The site on this bacterial cyclophilin-like domain-containing protein confronted a nanobody (VHH) with mixed chemistry: aromatic rings and prolines, which offer nonpolar surface, lay among acidic side chains that are costly to strip of water. All structures and binding effects described here are a model's estimates, and none was measured.

Target sequence: MNEYIQIKNQDKIVIYKLNHSQAARDLIALLPLNQEVENYAHNEKITYLPKKIKTQKTPLASGGITTLAYFEPWHNLVFYYDDFGPYPGLYELGQLVKGQENIKKLSGMIEISEYHEETSIEI

Starting nanobody: QVQLQESGGGLVQAGGSLRLSCAVSGSISSLKSVGWYRQAPGKQREFVASIFSNGYILYRDSVKGRFTISRDNAKNTVYLQMNSLKPEDTAVYYCNAPYPGGSIFNEKDYYWGQGTQVTVSS

Modelled complex:
């Protein structure tokens, strides 16, 4: 099972390592996606998924500045670039591996796809 | 500017019911969500329930199946029907809502009511 996803926005690349949750598996099953990314608040970028994903046995997001999360009430992914607190319905899907400087700069259309690598994610 | 006013608190025996109301000054339909938090003496304030503008509802696990949140847009009011009350539900219940432009994930971005006391005797 591939554990990594890539967010591509023109020349900007962001890579997350997914956890082993049901929601992470459901997200992979929807890829690839081409979505508009939006600003929300002062600490996150969001994109709406085409359908709800299952959150059973999925850990709640509990903070950190580079979390990939899913907000169940709005069916959106959340790309954090600054700290946040826990909230009901906010689930953790994974953590950043590469491209922290690019998260805040994501804009317009993004491509979300599985990231496959013959070597480790050390790039 | 939005003001929130709770009502409906009181003393009730364990197993009983109460219905809380939160009157919203202004259009409730323009708020992303309206919810309820509670705080017992000496404890941190904790989430109870929330209803979103798209109709989605969240509950704290310990109240799911016993409490029901609902919204009446015509009356600009959110309700919390509390059934099968337990002594551990004793707390001040606060209505809240995020202000426009604020984050629903940041409690400092919320309007808060003054609270209404719920006391459940064993």
């Amino acid at each position: 099972m591939n554990e990594y996803i890539q967010i591509k926005n023109q020349d900007k690349i962001v890579i997350y390592k997914l956890n082993h949750s049901q929601a992470a598996r459901d997200l992979i099953a929807l890829l690839p996606l081409n979505q508009e990314v939006e600003n929300y608040a002062h600490n996150e970028k969001i994109t709406y998924l085409p359908k709800k994903i299952k959150t059973q046995k999925t850990p709640l997001a509990s903070g950190g500045i580079t979390t990939l999360a899913y907000f169940e009430p709005w069916h959106n992914l959340v790309f954090y670039y600054d700290d946040f607190g826990p909230y009901p319905g906010l689930y953790e899907l994974g953590q950043l591996v590469k491209g922290q400087e690019n998260i805040k700069k994501l804009s317009g259309m993004i491509e979300i796809s599985e990231y496959h690598e013959e070597t480790s994610i050390e790039i | 500017q939005v003001q929130l006013q709770e009502s409906g608190g009181g003393l009730v025996q364990a197993g009983g019911s109460l219905r809380l109301s939160c009157a919203v000054s202004g259009s409730i339909s323009s708020l992303k969500s309206v919810g309820w938090y509670r705080q017992a003496p000496g404890k941190q304030r904790e989430f109870v329930a929330s209803i979103f503008s798209n109709g989605y509802i969240l509950y704290r696990d310990s109240v799911k199946g016993r409490f029901t949140i609902s919204r009446d847009n015509a009356k600009n009011t959110v309700y919390l029907q509390m059934n099968s009350l337990k002594p551990e539900d004793t707390a001040v219940y606060y209505c809240n809502a995020p202000y426009p432009g604020g984050s629903i994930f940041n409690e400092k971005d919320y309007y808060w009511g003054q609270g209404t006391q719920v006391t459940v005797s064993s």

Residues are numbered sequentially along each chain, without an antibody numbering scheme. At the start, the binder's CDR2 lay against target residues Phe71 to Trp74 and Pro88, while CDR3 met Tyr40, Glu44, Phe71, Trp74 and Tyr87. Each substitution was made in the current lead, initially the starting nanobody.

## Design 1: Phe105→Tyr

The Phe105→Tyr variant was predicted to be a weaker binder than the current lead. In CDR3, Phe105 had rested against target Tyr40, Glu44, Phe71 and Tyr87. Tyrosine kept the aromatic partners but exchanged Glu44 for Leu90, suggesting that the ring had to shift to accommodate its hydroxyl. Phe105 was retained.

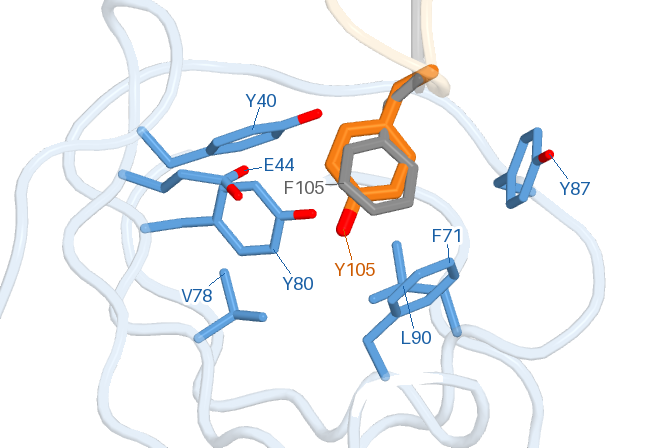
Phe105→Tyr, with the old side chain in gray, the new one in orange and target residues, including Tyr40, Glu44, Phe71, Tyr87 and Leu90, in blue. In every panel, a dashed line is a polar contact in that particular model; the text goes by what most predictions agree on, which may be fewer bonds.

## Design 2: Leu58→Tyr

Leu58→Tyr yielded a binder computed to be about equivalent to the current lead. The CDR2 tyrosine preserved leucine's contacts with target Pro73 and Pro88, reached Gly89 and hydrogen-bonded to Glu72. Binder Tyr56, however, switched its hydrogen bond from target Glu72 to His75, so part of the apparent gain was an exchange of partners. The substitution was not carried forward.

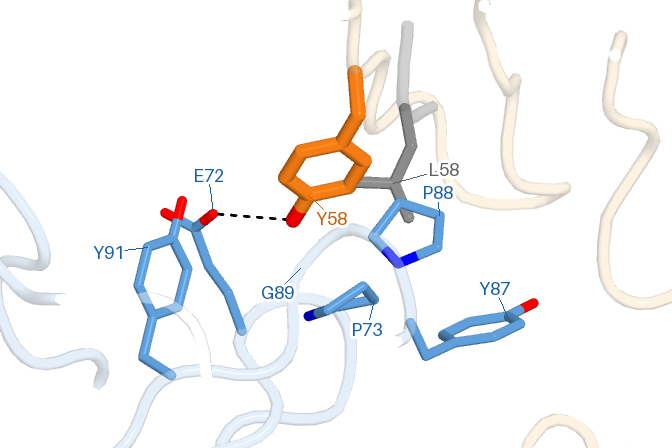
Leu58→Tyr beside target Glu72, Pro73, Pro88 and Gly89.

## Design 3: Leu58→Val

For the binder carrying Leu58→Val, modelled association was disfavored relative to the current lead. Leucine had spanned target Pro73 and Pro88, whereas valine, probably too short, reached only Pro88. Binder Phe105 also lost contact with target Tyr40. Leu58 stayed.

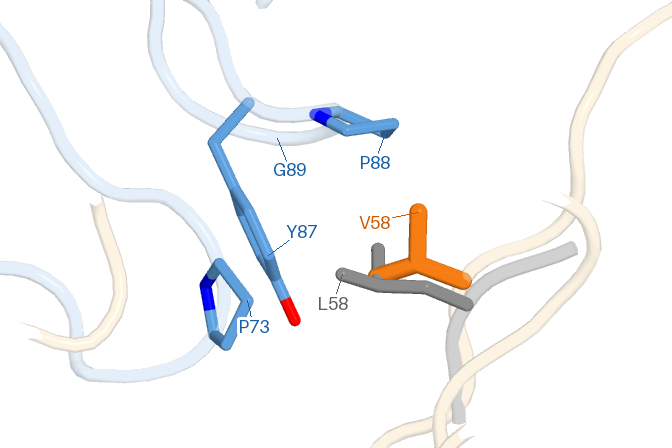
Leu58→Val with target Pro73, Tyr87, Pro88 and Gly89.

## Design 4: Tyr110→Phe

According to the model, Tyr110→Phe probably impaired recognition of the target. Tyr110 in CDR3 had only grazed target Tyr87, and phenylalanine made no consistent contact. The hydroxyl may have offered a polar interaction, although so marginal a contact did not establish the cause. Tyrosine was kept.

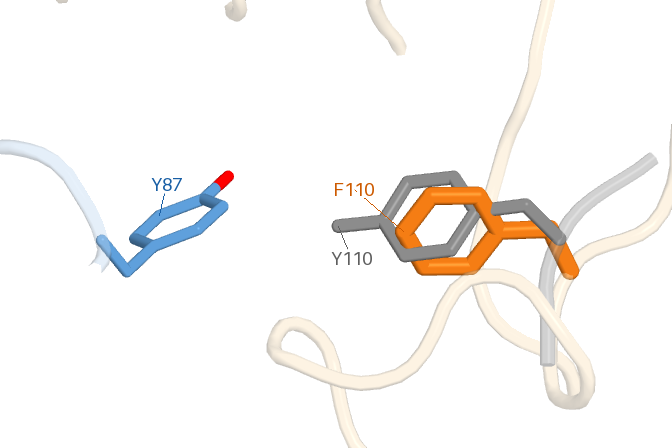
Tyr110→Phe near target Tyr87.

## Design 5: Ser50→Leu

Ser50→Leu seemed to help predicted binding. The small CDR2 serine had scarcely reached target Tyr87, while leucine settled against both Tyr87 and Pro88, plausibly filling a nonpolar gap. Target Tyr87 also gained contact with binder Ile104 and a hydrogen bond from binder Tyr110, although binder Phe52 lost target Trp74. This variant became the current lead.

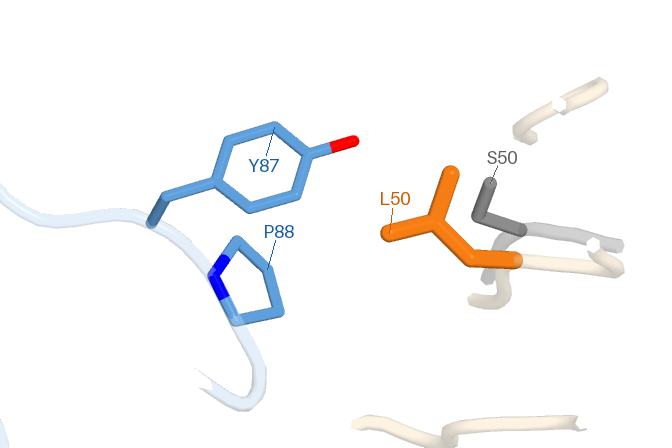
Ser50→Leu beside target Tyr87 and Pro88.

## Design 6: Ser103→Glu

For the Ser103→Glu variant, computed affinity declined. Serine at this CDR3 position had lain against target Tyr40, whereas glutamate contacted Ala41 instead. Either the lost contact or the added negative charge near an acidic site could have been responsible. Ser103 was retained.

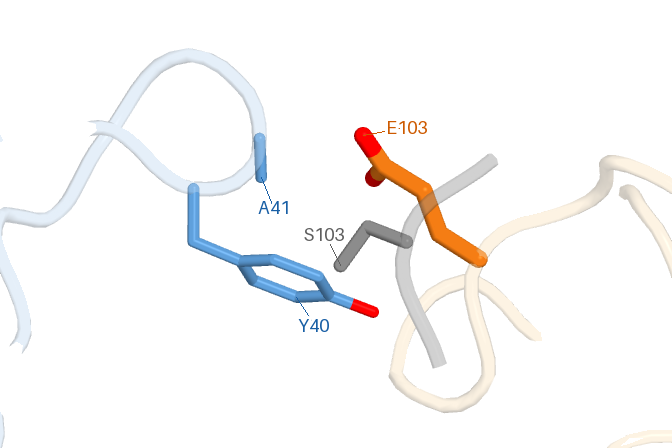
Ser103→Glu with target Tyr40 and Ala41.

## Design 7: Phe105→Val

The Phe105→Val variant was expected to bind more weakly than the current lead. Packing against target Tyr40, Glu44, Phe71 and Tyr87 dwindled to a glancing contact with Glu44, and binder Ser103 lost target Tyr40. Together with the tyrosine result, this suggested a need for a large side chain without a polar tip. Phe105 stayed.

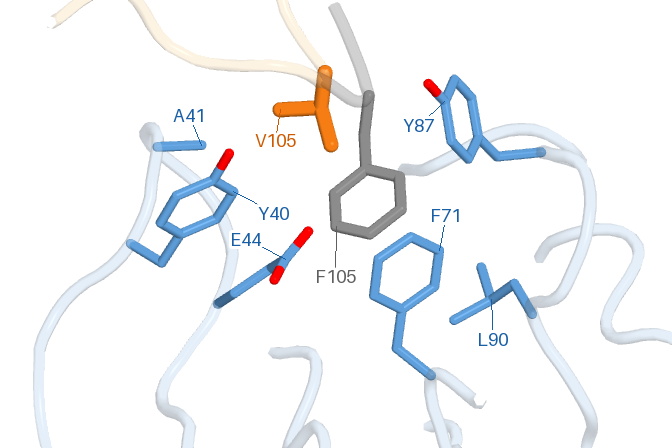
Phe105→Val among target Tyr40, Glu44, Phe71 and Tyr87.

## Design 8: Phe52→Leu

Phe52→Leu yielded a far looser binder in the prediction. Leucine at this CDR2 position still touched target Phe71 and Pro73. Elsewhere, new hydrogen bonds appeared, while binder Tyr56, Leu58 and Tyr110 lost interactions with target Glu72, Pro73 and Tyr87, respectively. The unchanged local partners did not explain the large decline, but the rearrangement suggested that the flat ring had helped to seat the interface. The substitution was dropped.

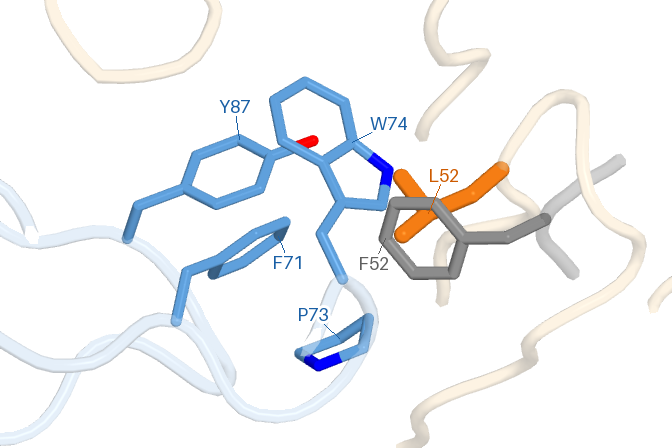
Phe52→Leu with target Phe71, Pro73, Trp74 and Tyr87.

## Design 9: Ile104→Trp

With Ile104→Trp, predicted association was favored over the current lead. The CDR3 isoleucine had contacted target Phe71, Trp74 and Tyr87, with a backbone hydrogen bond to Tyr40. Tryptophan gave up that bond but packed against all of these rings, its broad indole presumably suiting the aromatic cluster. Target Tyr40 lost contact with binder Ser103 and Phe105, but now touched binder Lys32 and hydrogen-bonded to the backbone of binder Gly102. Trp104 joined Leu50 in the current lead.

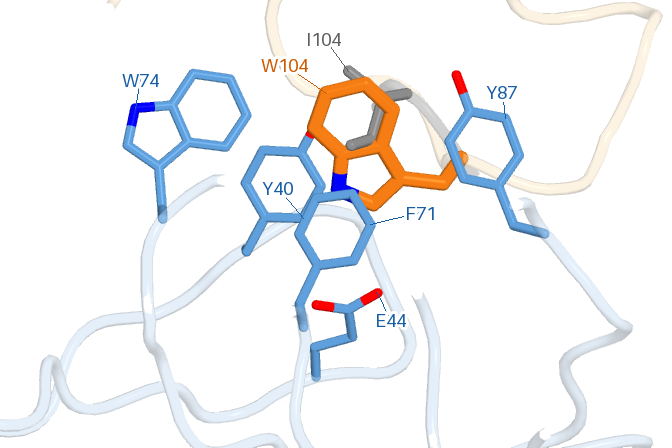
Ile104→Trp among target Tyr40, Phe71, Trp74 and Tyr87.

## Design 10: Phe52→Arg

In the model, Phe52→Arg probably impaired recognition severely. Phenylalanine had contacted target Phe71, Pro73 and Trp74 in the current lead, but the variant could not be placed reliably, leaving its contacts unknown. A flexible, charged side chain was presumably a poor match for this nonpolar patch. The lead was unchanged.

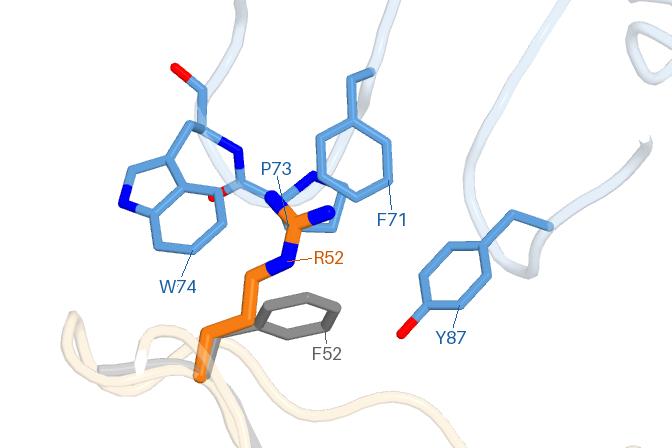
Phe52→Arg, laid onto the earlier design's pose, with target Phe71, Pro73, Trp74 and Tyr87.

## Design 11: Leu50→Arg

Leu50→Arg appeared to hurt computed binding greatly. A hydrogen bond to target Tyr87 replaced leucine's packing against Tyr87 and Pro88, and binder Trp104 also lost contact with that tyrosine. The new bond probably could not repay the lost packing and the cost of partly burying a charge. Leu50 was kept.

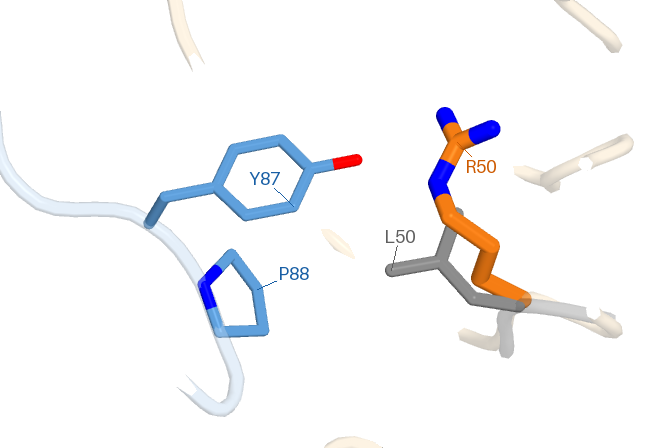
Leu50→Arg beside target Tyr87 and Pro88.

## Design 12: Phe52→Tyr

For the Phe52→Tyr variant, predicted affinity fell sharply. Whereas phenylalanine had sat against target Phe71, Pro73 and Trp74, the variant gave no trustworthy bound arrangement from which to read a cause. Aromaticity alone was apparently insufficient, perhaps because the hydroxyl lacked room or a partner. Phe52 remained.

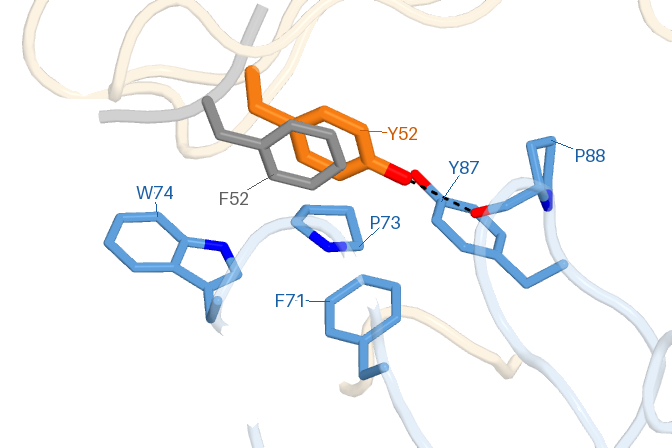
Phe52→Tyr with target Phe71, Pro73, Trp74, Tyr87 and Pro88.

## Design 13: Gly102→Ala

The Gly102→Ala variant was modelled as a stronger binder than the current lead. Glycine's backbone hydrogen bond to target Tyr40 gave way to faint contacts with Tyr40 and Ala41. Target Tyr87 gained packing from binder Phe52 but lost its hydrogen bond to binder Tyr110. These exchanges did not clearly explain the gain, though alanine may have restricted the flexibility of CDR3. Ala102 was carried forward.

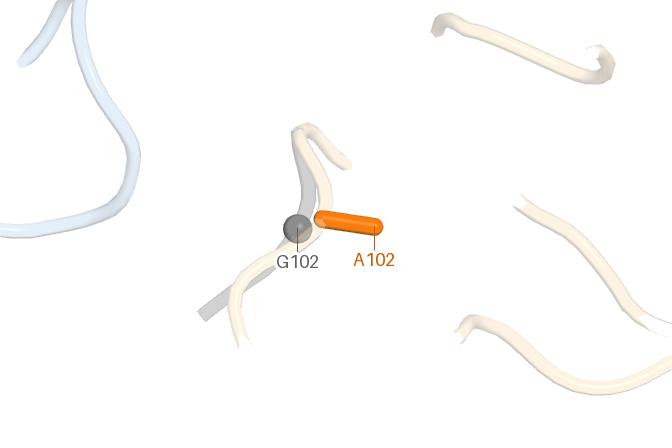
Gly102→Ala, with no target residue close enough to be drawn.

## Design 14: Leu50→Ser

Leu50→Ser yielded a binder predicted to be looser than the current lead. Packing against target Tyr87 and Pro88 shrank to a light touch on Tyr87, and a new backbone hydrogen bond from binder Ala102 to target Tyr40 did not compensate. Leucine thus still appeared useful after the CDR3 changes and was retained.

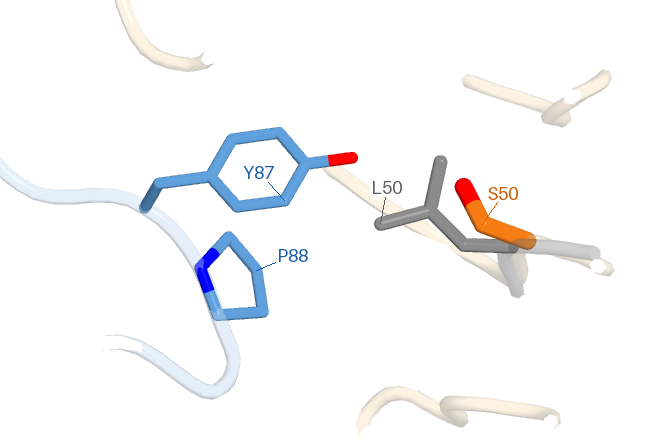
Leu50→Ser beside target Tyr87 and Pro88.

## Design 15: Lys32→Met

For the binder carrying Lys32→Met, computed association was strongly disfavored relative to the current lead. The CDR1 lysine had both lain against target Tyr40 and hydrogen-bonded to it. Methionine, similar in size but lacking the amino group, contacted target Trp74 instead, which suggested that the polar link to Tyr40 mattered. Lys32 was kept.

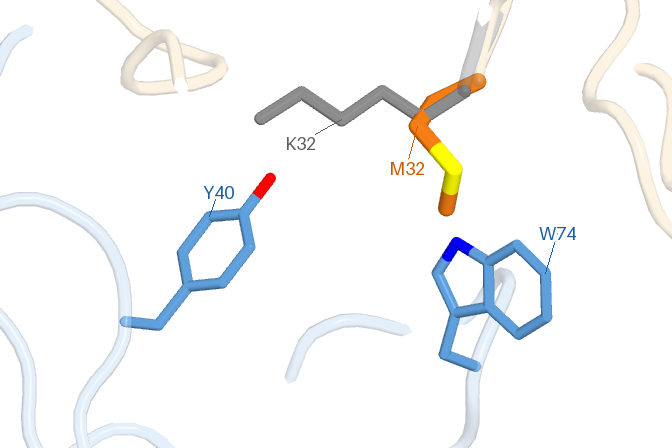
Lys32→Met with target Tyr40 and Trp74.

## The resulting nanobody

The best overall was design 13, Ser50→Leu/Gly102→Ala/Ile104→Trp. It was predicted to bind far better than the starting nanobody, and its interface was modelled with confidence.

Final sequence: QVQLQESGGGLVQAGGSLRLSCAVSGSISSLKSVGWYRQAPGKQREFVALIFSNGYILYRDSVKGRFTISRDNAKNTVYLQMNSLKPEDTAVYYCNAPYPGASWFNEKDYYWGQGTQVTVSS

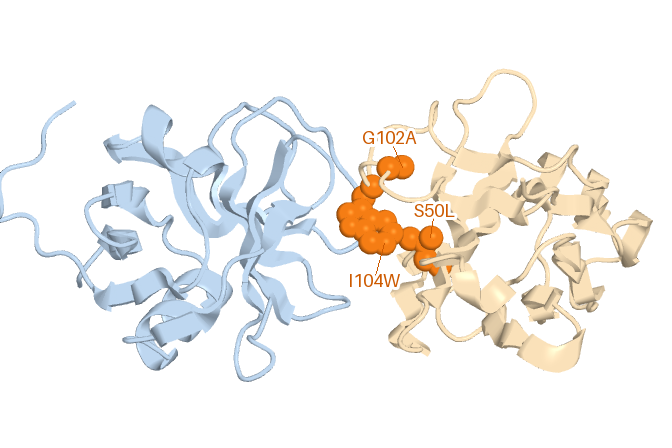
The final complex, with the target in pale blue, the binder in pale orange and the side chains changed by Ser50→Leu/Gly102→Ala/Ile104→Trp as orange spheres.

## What the predictions favored

The predictions favored a binder that covered the target's rings and prolines with closely fitting hydrophobic side chains. Binder position 52 called for phenylalanine against target Phe71, Pro73, Trp74 and Tyr87, position 104 for tryptophan across the aromatic cluster, and position 50 for leucine over target Tyr87 and Pro88. Binder position 105 preferred phenylalanine, although it was tested before its contacts moved to target Asp83, Phe84 and Gly85.

Around this core, the model favored binder Lys32 as a hydrogen-bonding partner for target Tyr40. Elsewhere in the binder, it preferred alanine to glycine at 102 and tyrosine to phenylalanine at 110, and accepted leucine or tyrosine at 58. The changes to avoid were smaller side chains at 50, 52, 58 or 105, an added ring hydroxyl at 52 or 105, arginine at 50 or 52, glutamate at 103 and methionine at 32.